# Mutating a minibinder against a Ruminococcus inorganic pyrophosphatase

The site on this inorganic pyrophosphatase from Ruminococcus poses a mixed chemical problem. Acidic loops, a histidine-rich turn and an aromatic patch lie close together, so a binder must cover nonpolar surface without leaving buried polar groups unpaired. All structures and outcomes here are computed rather than measured, and real binding may differ.

Target sequence: MTVRVTVDRPIGHIHHGHAYKVNYGYVQGVIGGDGHEQDAYILDSSIDFPVDSYVGEVIAVAVRDDDVENKWIVSNEKWTADEIYDKIGFIEKYFKTQIYLIENYPAHLL

Starting minibinder, 94 residues: QKKRITSSDNIRRLLKFLLKKTGFTREQLHEALQKAAQKNPNFGSGLSFVKFPKNISEAAIEYRLQPSEEPDPPLTPKELAEAERFLAELMAAQ

In silico complex, binder last:
């Protein structure tokens, strides 16, 4: 599934005392589990700088067992679950998070 | 100026309200929330401005309470009424 992520937390942005290590934002027109637009992390090995938007595929879902919302992982590359966690763990370490690659995640739950 | 009020912002505002009203430590609030959620399957069902994660962990509470770049807006009168009802549900379960 190809989506456009609008970045509102670019690399280097401080939120909750943390500098974002990846670009982060939301998918316009998709409502997440909290009733707001669906949040997404952007993972792309060629992008280590702030961007305003990104078009890629949903490759994984970060499911937080101790929260009401999931986070999408959007990329044009293949990443393992461990590699994904290494990139987003700067925030996800505060939650009971499990990474599901999209092939292992029920499509009707997106 | 563009503002997006997130679920995290609303969770933090409710948590701050609860800490202020109860005088609990963060650990005491976590234990109280767990107890209320265990005892009452409808705990928090009256909240409309926030979907509160009843299974919120202590680490997640700590994360949500960390200061953000922008100050939190105060609870509106409607939000305050909902938060007061949530507080009453919380305390009734103790």

Each design is compared with the baseline, the best sequence up to that point.

## Design 1: Q66G and S68D

Q66G with S68D is likely an improvement. In the binder loop after helix 3, Gly66 gives up the glutamine's packing against target His16 and its hydrogen bond to target His18, but keeps a backbone bond to His16. Asp68 hydrogen-bonds to the backbone of His16, a residue that serine only grazes, and binder Pro67 gains a backbone bond with target Gly17. The loop may fit the histidine turn better, though neither mutation can be credited alone. Both enter the baseline.

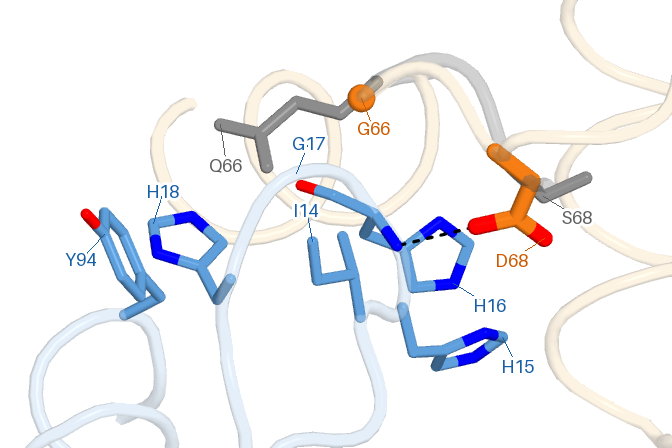
Q66G and S68D near target His15, His16, Gly17 and His18, with old side chains gray, new ones orange and target residues blue. These views use one predicted model apiece and draw its polar contacts as dashes; the description keeps to bonds found in a majority of the models.

## Design 2: R4K and A60G

The binder bearing R4K and A60G is predicted to fall far short of the baseline. Binder loop residue Arg4 forms salt bridges with target Asp8 and Asp39 and lies against target Tyr26, whereas lysine finds no lasting partner. In helix 3, Gly60 loses alanine's backbone bond to target Tyr94 and its packing with Phe95. Either loss could be responsible, and neither mutation is kept.

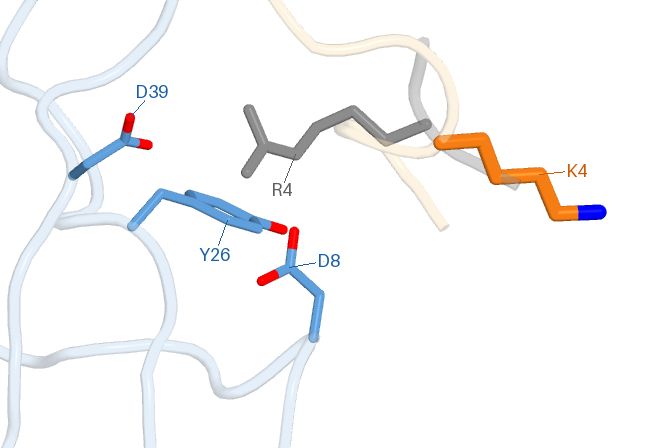
R4K beside target Asp8, Tyr26 and Asp39.

## Design 3: K51L and E69D

K51L with E69D seems to hurt predicted binding severely. In the baseline, binder Lys51 hydrogen-bonds to the backbone of target Gly33 and rests against Val68, while binder Glu69, also in a loop, only brushes target Ile14. The variant cannot be placed reliably on the target, so no new contacts explain the result. It is discarded.

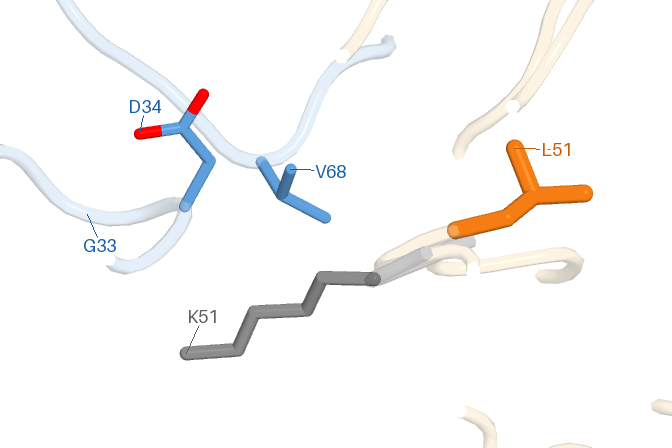
K51L laid onto the baseline pose, near target Gly33, Asp34 and Val68.

## Design 4: R4Y and R12L

R4Y with R12L is likely a major setback. Tyrosine lacks the charge behind binder Arg4's salt bridges, and leucine in helix 1 cannot reproduce Arg12's hydrogen bond to target His16. These losses are plausible causes, but the variant's binding geometry is too uncertain to interpret. The baseline stands.

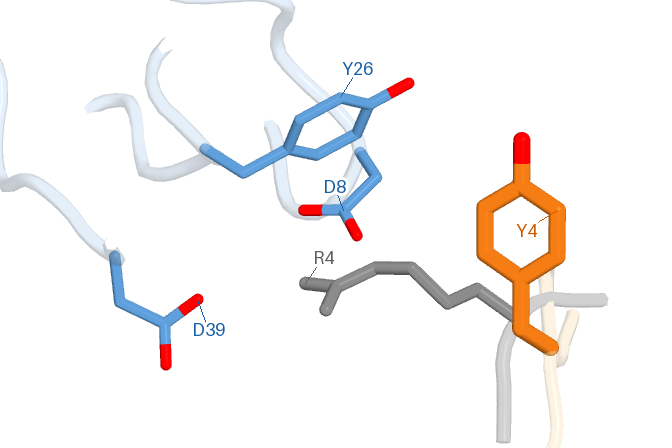
R4Y laid onto the baseline pose, near target Asp8, Tyr26 and Asp39.

## Design 5: R64F

The binder bearing R64F is predicted to outperform the baseline. Binder Arg64, in helix 3, forms a salt bridge with target Asp67 but also sits near the target's own Arg64. Phenylalanine keeps the contact with target Phe95, and its backbone bonds to target His16. Relief of charge repulsion and an aromatic partner for Phe95 probably outweigh the lost salt bridge, although contacts also shift elsewhere. R64F is carried forward.

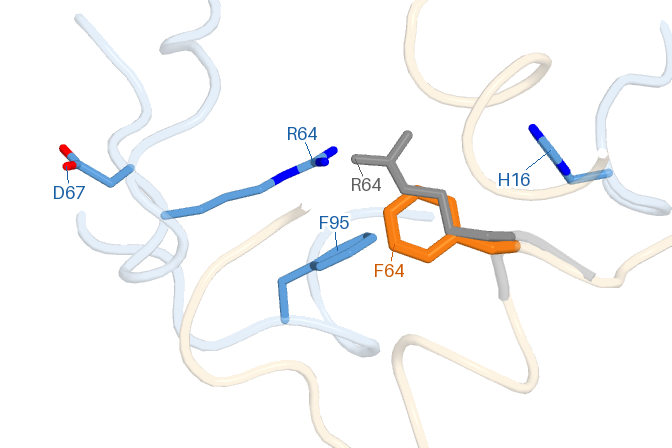
R64F among target His16, Arg64, Asp67 and Phe95.

## Design 6: R4M and E69D

R4M with E69D appears to weaken modelled binding greatly. Methionine retains none of binder Arg4's contacts with target Asp8, Asp39 and Tyr26, and binder Asp69 loses a marginal contact with target Ile14. The arginine looks like the larger loss, though the pairing prevents a firm attribution. Both mutations are dropped.

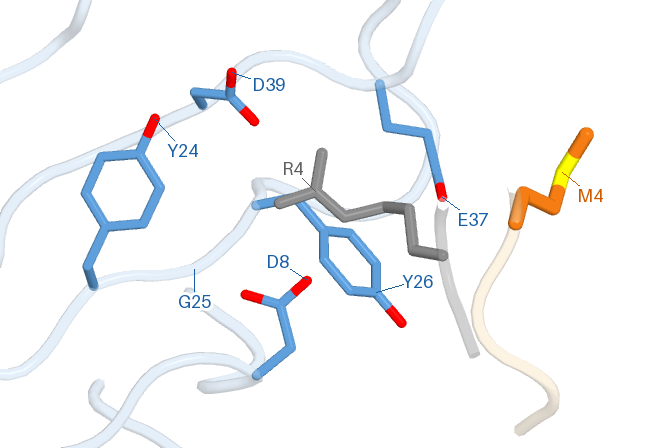
R4M near target Asp8, Tyr26, Glu37 and Asp39.

## Design 7: D68T

D68T is likely a large setback. Binder Asp68 lies against target His15 and hydrogen-bonds to the His16 backbone, whereas threonine hardly reaches His16. Binder Gly66 also loses its bond to that histidine. This single change suggests that the aspartate holds the loop against the turn, and Asp68 stays.

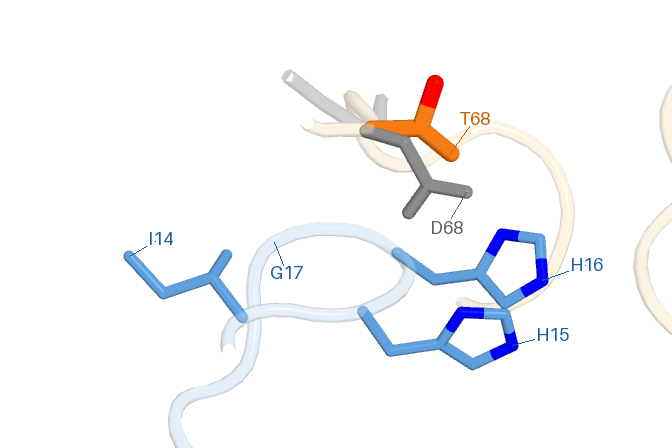
D68T beside target Ile14, His15, His16 and Gly17.

## Design 8: I11K and A59S

The binder bearing I11K and A59S is expected to outperform the baseline. In helix 1, Ile11 has no stable partner, but lysine forms salt bridges with target Asp67 and Glu69. In helix 3, Ser59 keeps alanine's contact with target Tyr94 and adds a hydrogen bond to its backbone. Both supply donors to target oxygens, and either may account for the gain, which comes despite binder Arg4 losing its bridge to target Asp39. Both join the baseline.

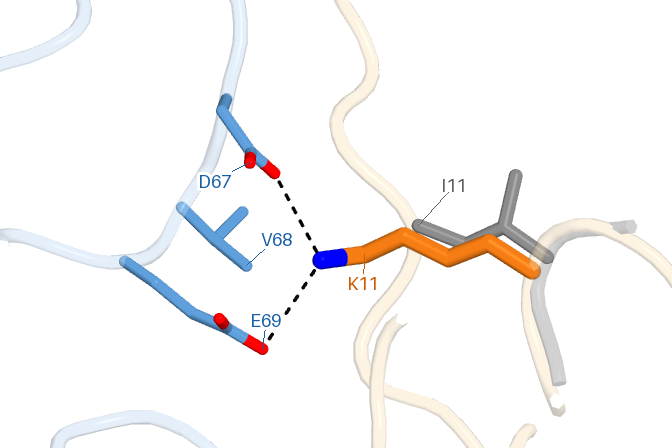
I11K near target Asp67, Val68 and Glu69.

## Design 9: R12D and K51L

R12D with K51L seems to hurt predicted binding. Binder Asp12 still touches target His16 but lacks the arginine's hydrogen bond, and binder Ser8 and Gly66 also lose contacts there. Leu51 keeps the lysine's contact with target Val68 and adds one with Asp34, a poor partner for a hydrocarbon. Either change may contribute, and neither is kept.

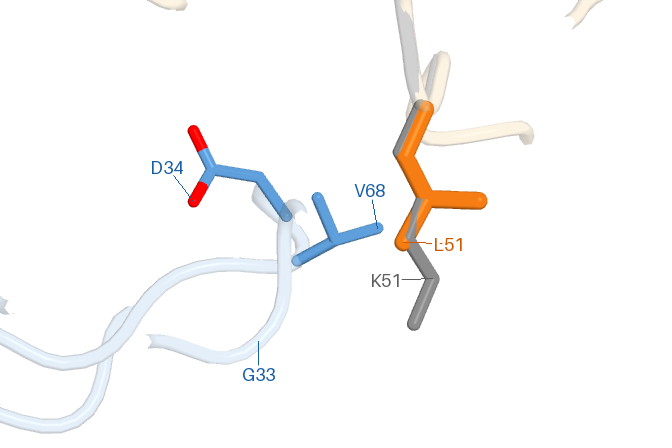
K51L beside target Gly33, Asp34 and Val68.

## Design 10: D9G and Y63G

D9G with Y63G is likely a severe setback. Binder Tyr63, in helix 3, nestles among target His16, His18, Ile91, Tyr94 and Phe95, while glycine only skims the last two. Binder Asp9, in helix 1, has just faint contacts to lose. The missing ring is the likelier cause, though glycine may also destabilize either helix. The baseline is unchanged.

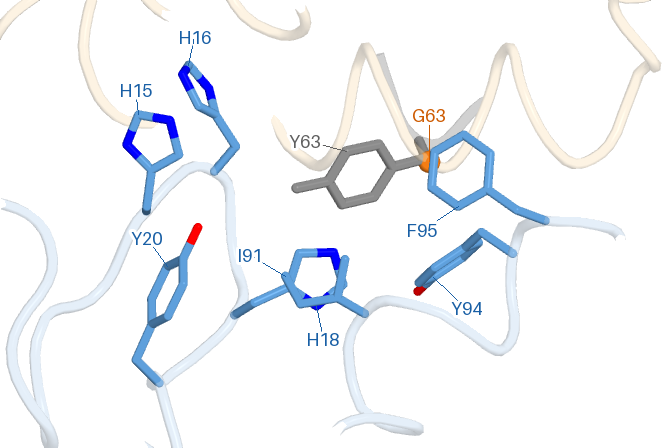
Y63G among target His16, His18, Ile91, Tyr94 and Phe95.

## Design 11: S7N and F52V

The binder bearing S7N and F52V is predicted to trail the baseline by a wide margin. Ser7, in helix 1, hydrogen-bonds to target Asp34 and Glu69, whereas asparagine merely rests against Asp34 and His36. In the binder loop, Val52 loses phenylalanine's slight contact with target Val68. A small hydroxyl may suit these acids better, but its role is not isolated. Both mutations are dropped.

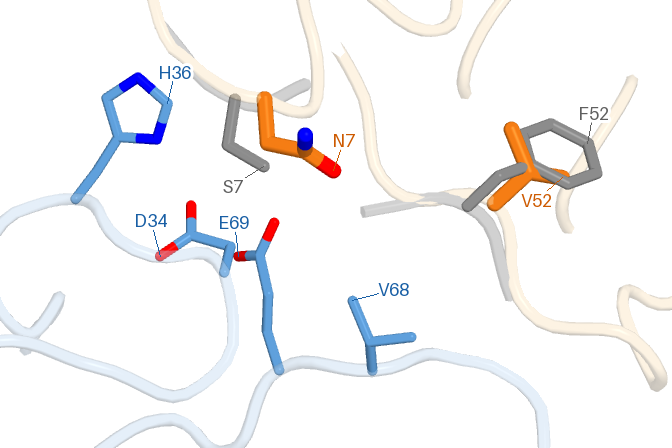
S7N and F52V near target Asp34, His36, Val68 and Glu69.

## Design 12: P53V

P53V appears to impair computed binding sharply. Binder Pro53 touches target Asp67, and valine also reaches Asp66 and Val68, so these contacts alone do not explain the decline. Proline may set the loop's shape, consistent with binder Asn55 losing its packing against target Asp66. Pro53 is retained.

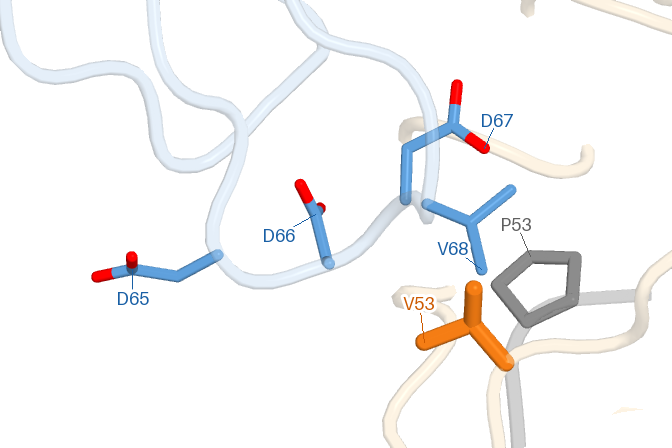
P53V beside target Asp65, Asp66, Asp67 and Val68.

## Design 13: K51E and F64H

K51E with F64H is likely a major setback. Binder Glu51 still touches target Val68 but brings negative charge toward acidic loops. Binder His64 stays against target Phe95, yet is more polar than phenylalanine and lacks its backbone bond to target His16. Both effects may matter, and the baseline stands.

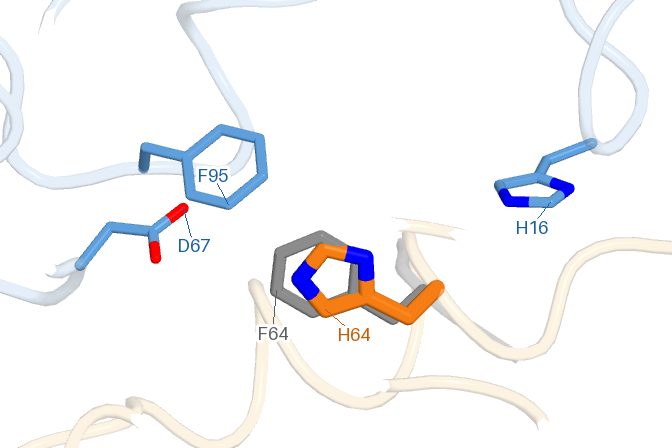
F64H near target His16, Asp67 and Phe95.

## Design 14: Y63E

The binder bearing Y63E is predicted to perform far below the baseline. Glutamate keeps contact with target Tyr94 and Phe95 and bonds to His15, but loses His16, His18 and Ile91. Binder Ser8 also loses its histidine contacts, and new salt bridges elsewhere do not compensate. This pocket appears to favor a large aromatic ring, and Tyr63 remains.

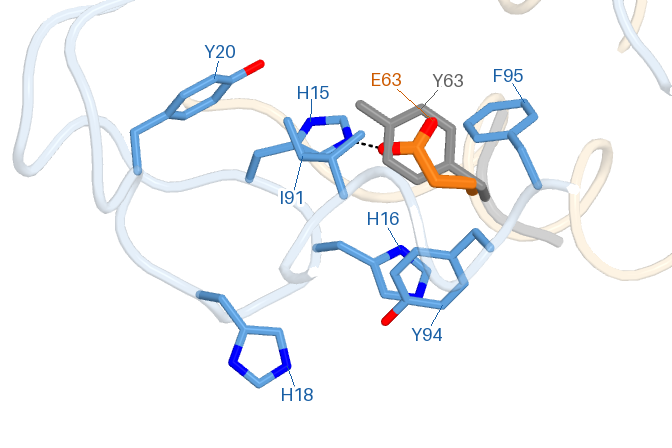
Y63E among target His15, His16, His18, Ile91, Tyr94 and Phe95.

## Design 15: S59G and A60L

S59G with A60L seems to hurt predicted binding greatly. Both helix 3 positions lose their hydrogen bonds to the backbone of target Tyr94, although leucine contacts Tyr94 and Phe95. Binder Ser57 also parts from target Asp66. Leucine's bulk may displace the helix, or glycine may loosen it. Neither is kept.

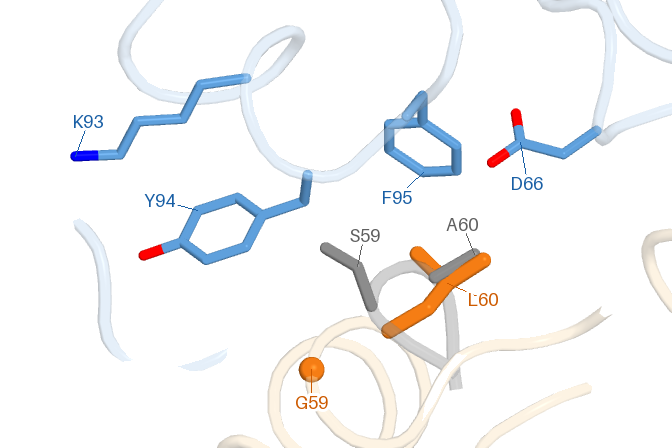
S59G and A60L near target Asp66, Lys93, Tyr94 and Phe95.

## Design 16: P53M and D68E

P53M with D68E is likely a large setback. Binder Met53 preserves proline's contact with target Asp67, but Glu68 loses the aspartate's hold on target His15 and His16. Charge alone thus seems insufficient to maintain those contacts, though losing proline's rigidity may also contribute. Both mutations are discarded.

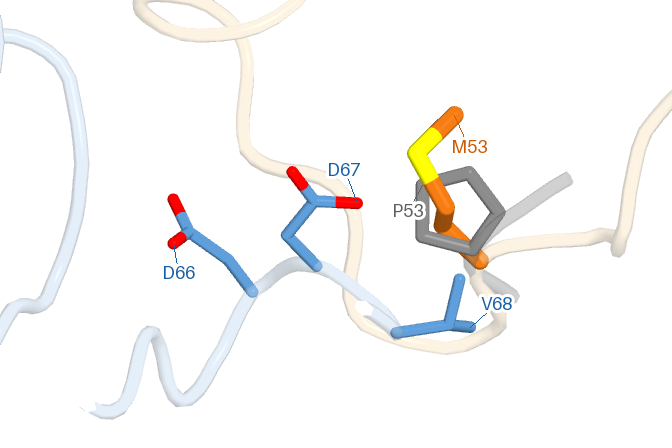
P53M beside target Asp66, Asp67 and Val68.

## The resulting binder: I11K, A59S, R64F, Q66G and S68D

Design 8 is the best overall and is predicted to be far better than the starting binder.

Final sequence: QKKRITSSDNKRRLLKFLLKKTGFTREQLHEALQKAAQKNPNFGSGLSFVKFPKNISESAIEYFLGPDEEPDPPLTPKELAEAERFLAELMAAQ

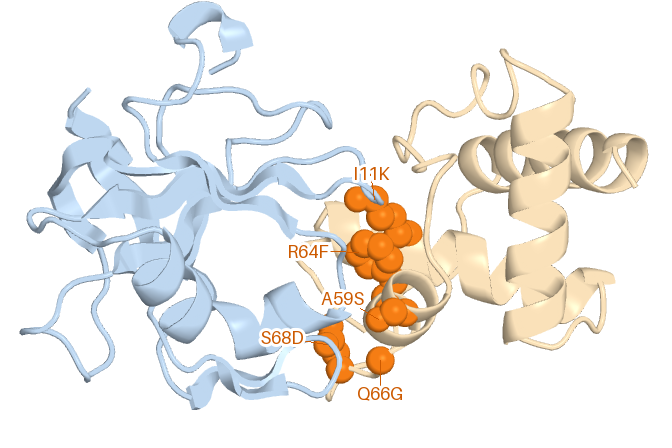
The final complex, with the target pale blue, the binder pale orange and side chains that differ from the start as orange spheres.

The predictions favor aromatic rings at binder positions 63 and 64 against the patch around target Phe95, with small Ser59 and Ala60 bonding to the backbone of target Tyr94. At the histidine turn, they favor binder Asp68 and the Gly66–Pro67 backbone, supported by Ser8 and Arg12. Facing the target's acids, they favor Arg4, Lys11 and the hydroxyl of Ser7, with Lys51 and Pro53 in the binder loop.

Single mutations support the preferences at binder positions 53, 63, 64 and 68, while the rest depend on paired changes or on contacts alone. The predictions disfavor replacing Arg4, Pro53 or Asp68, removing the Tyr63 ring, adding bulk at position 60, and placing like charges near the target's Arg64 or its acidic loops.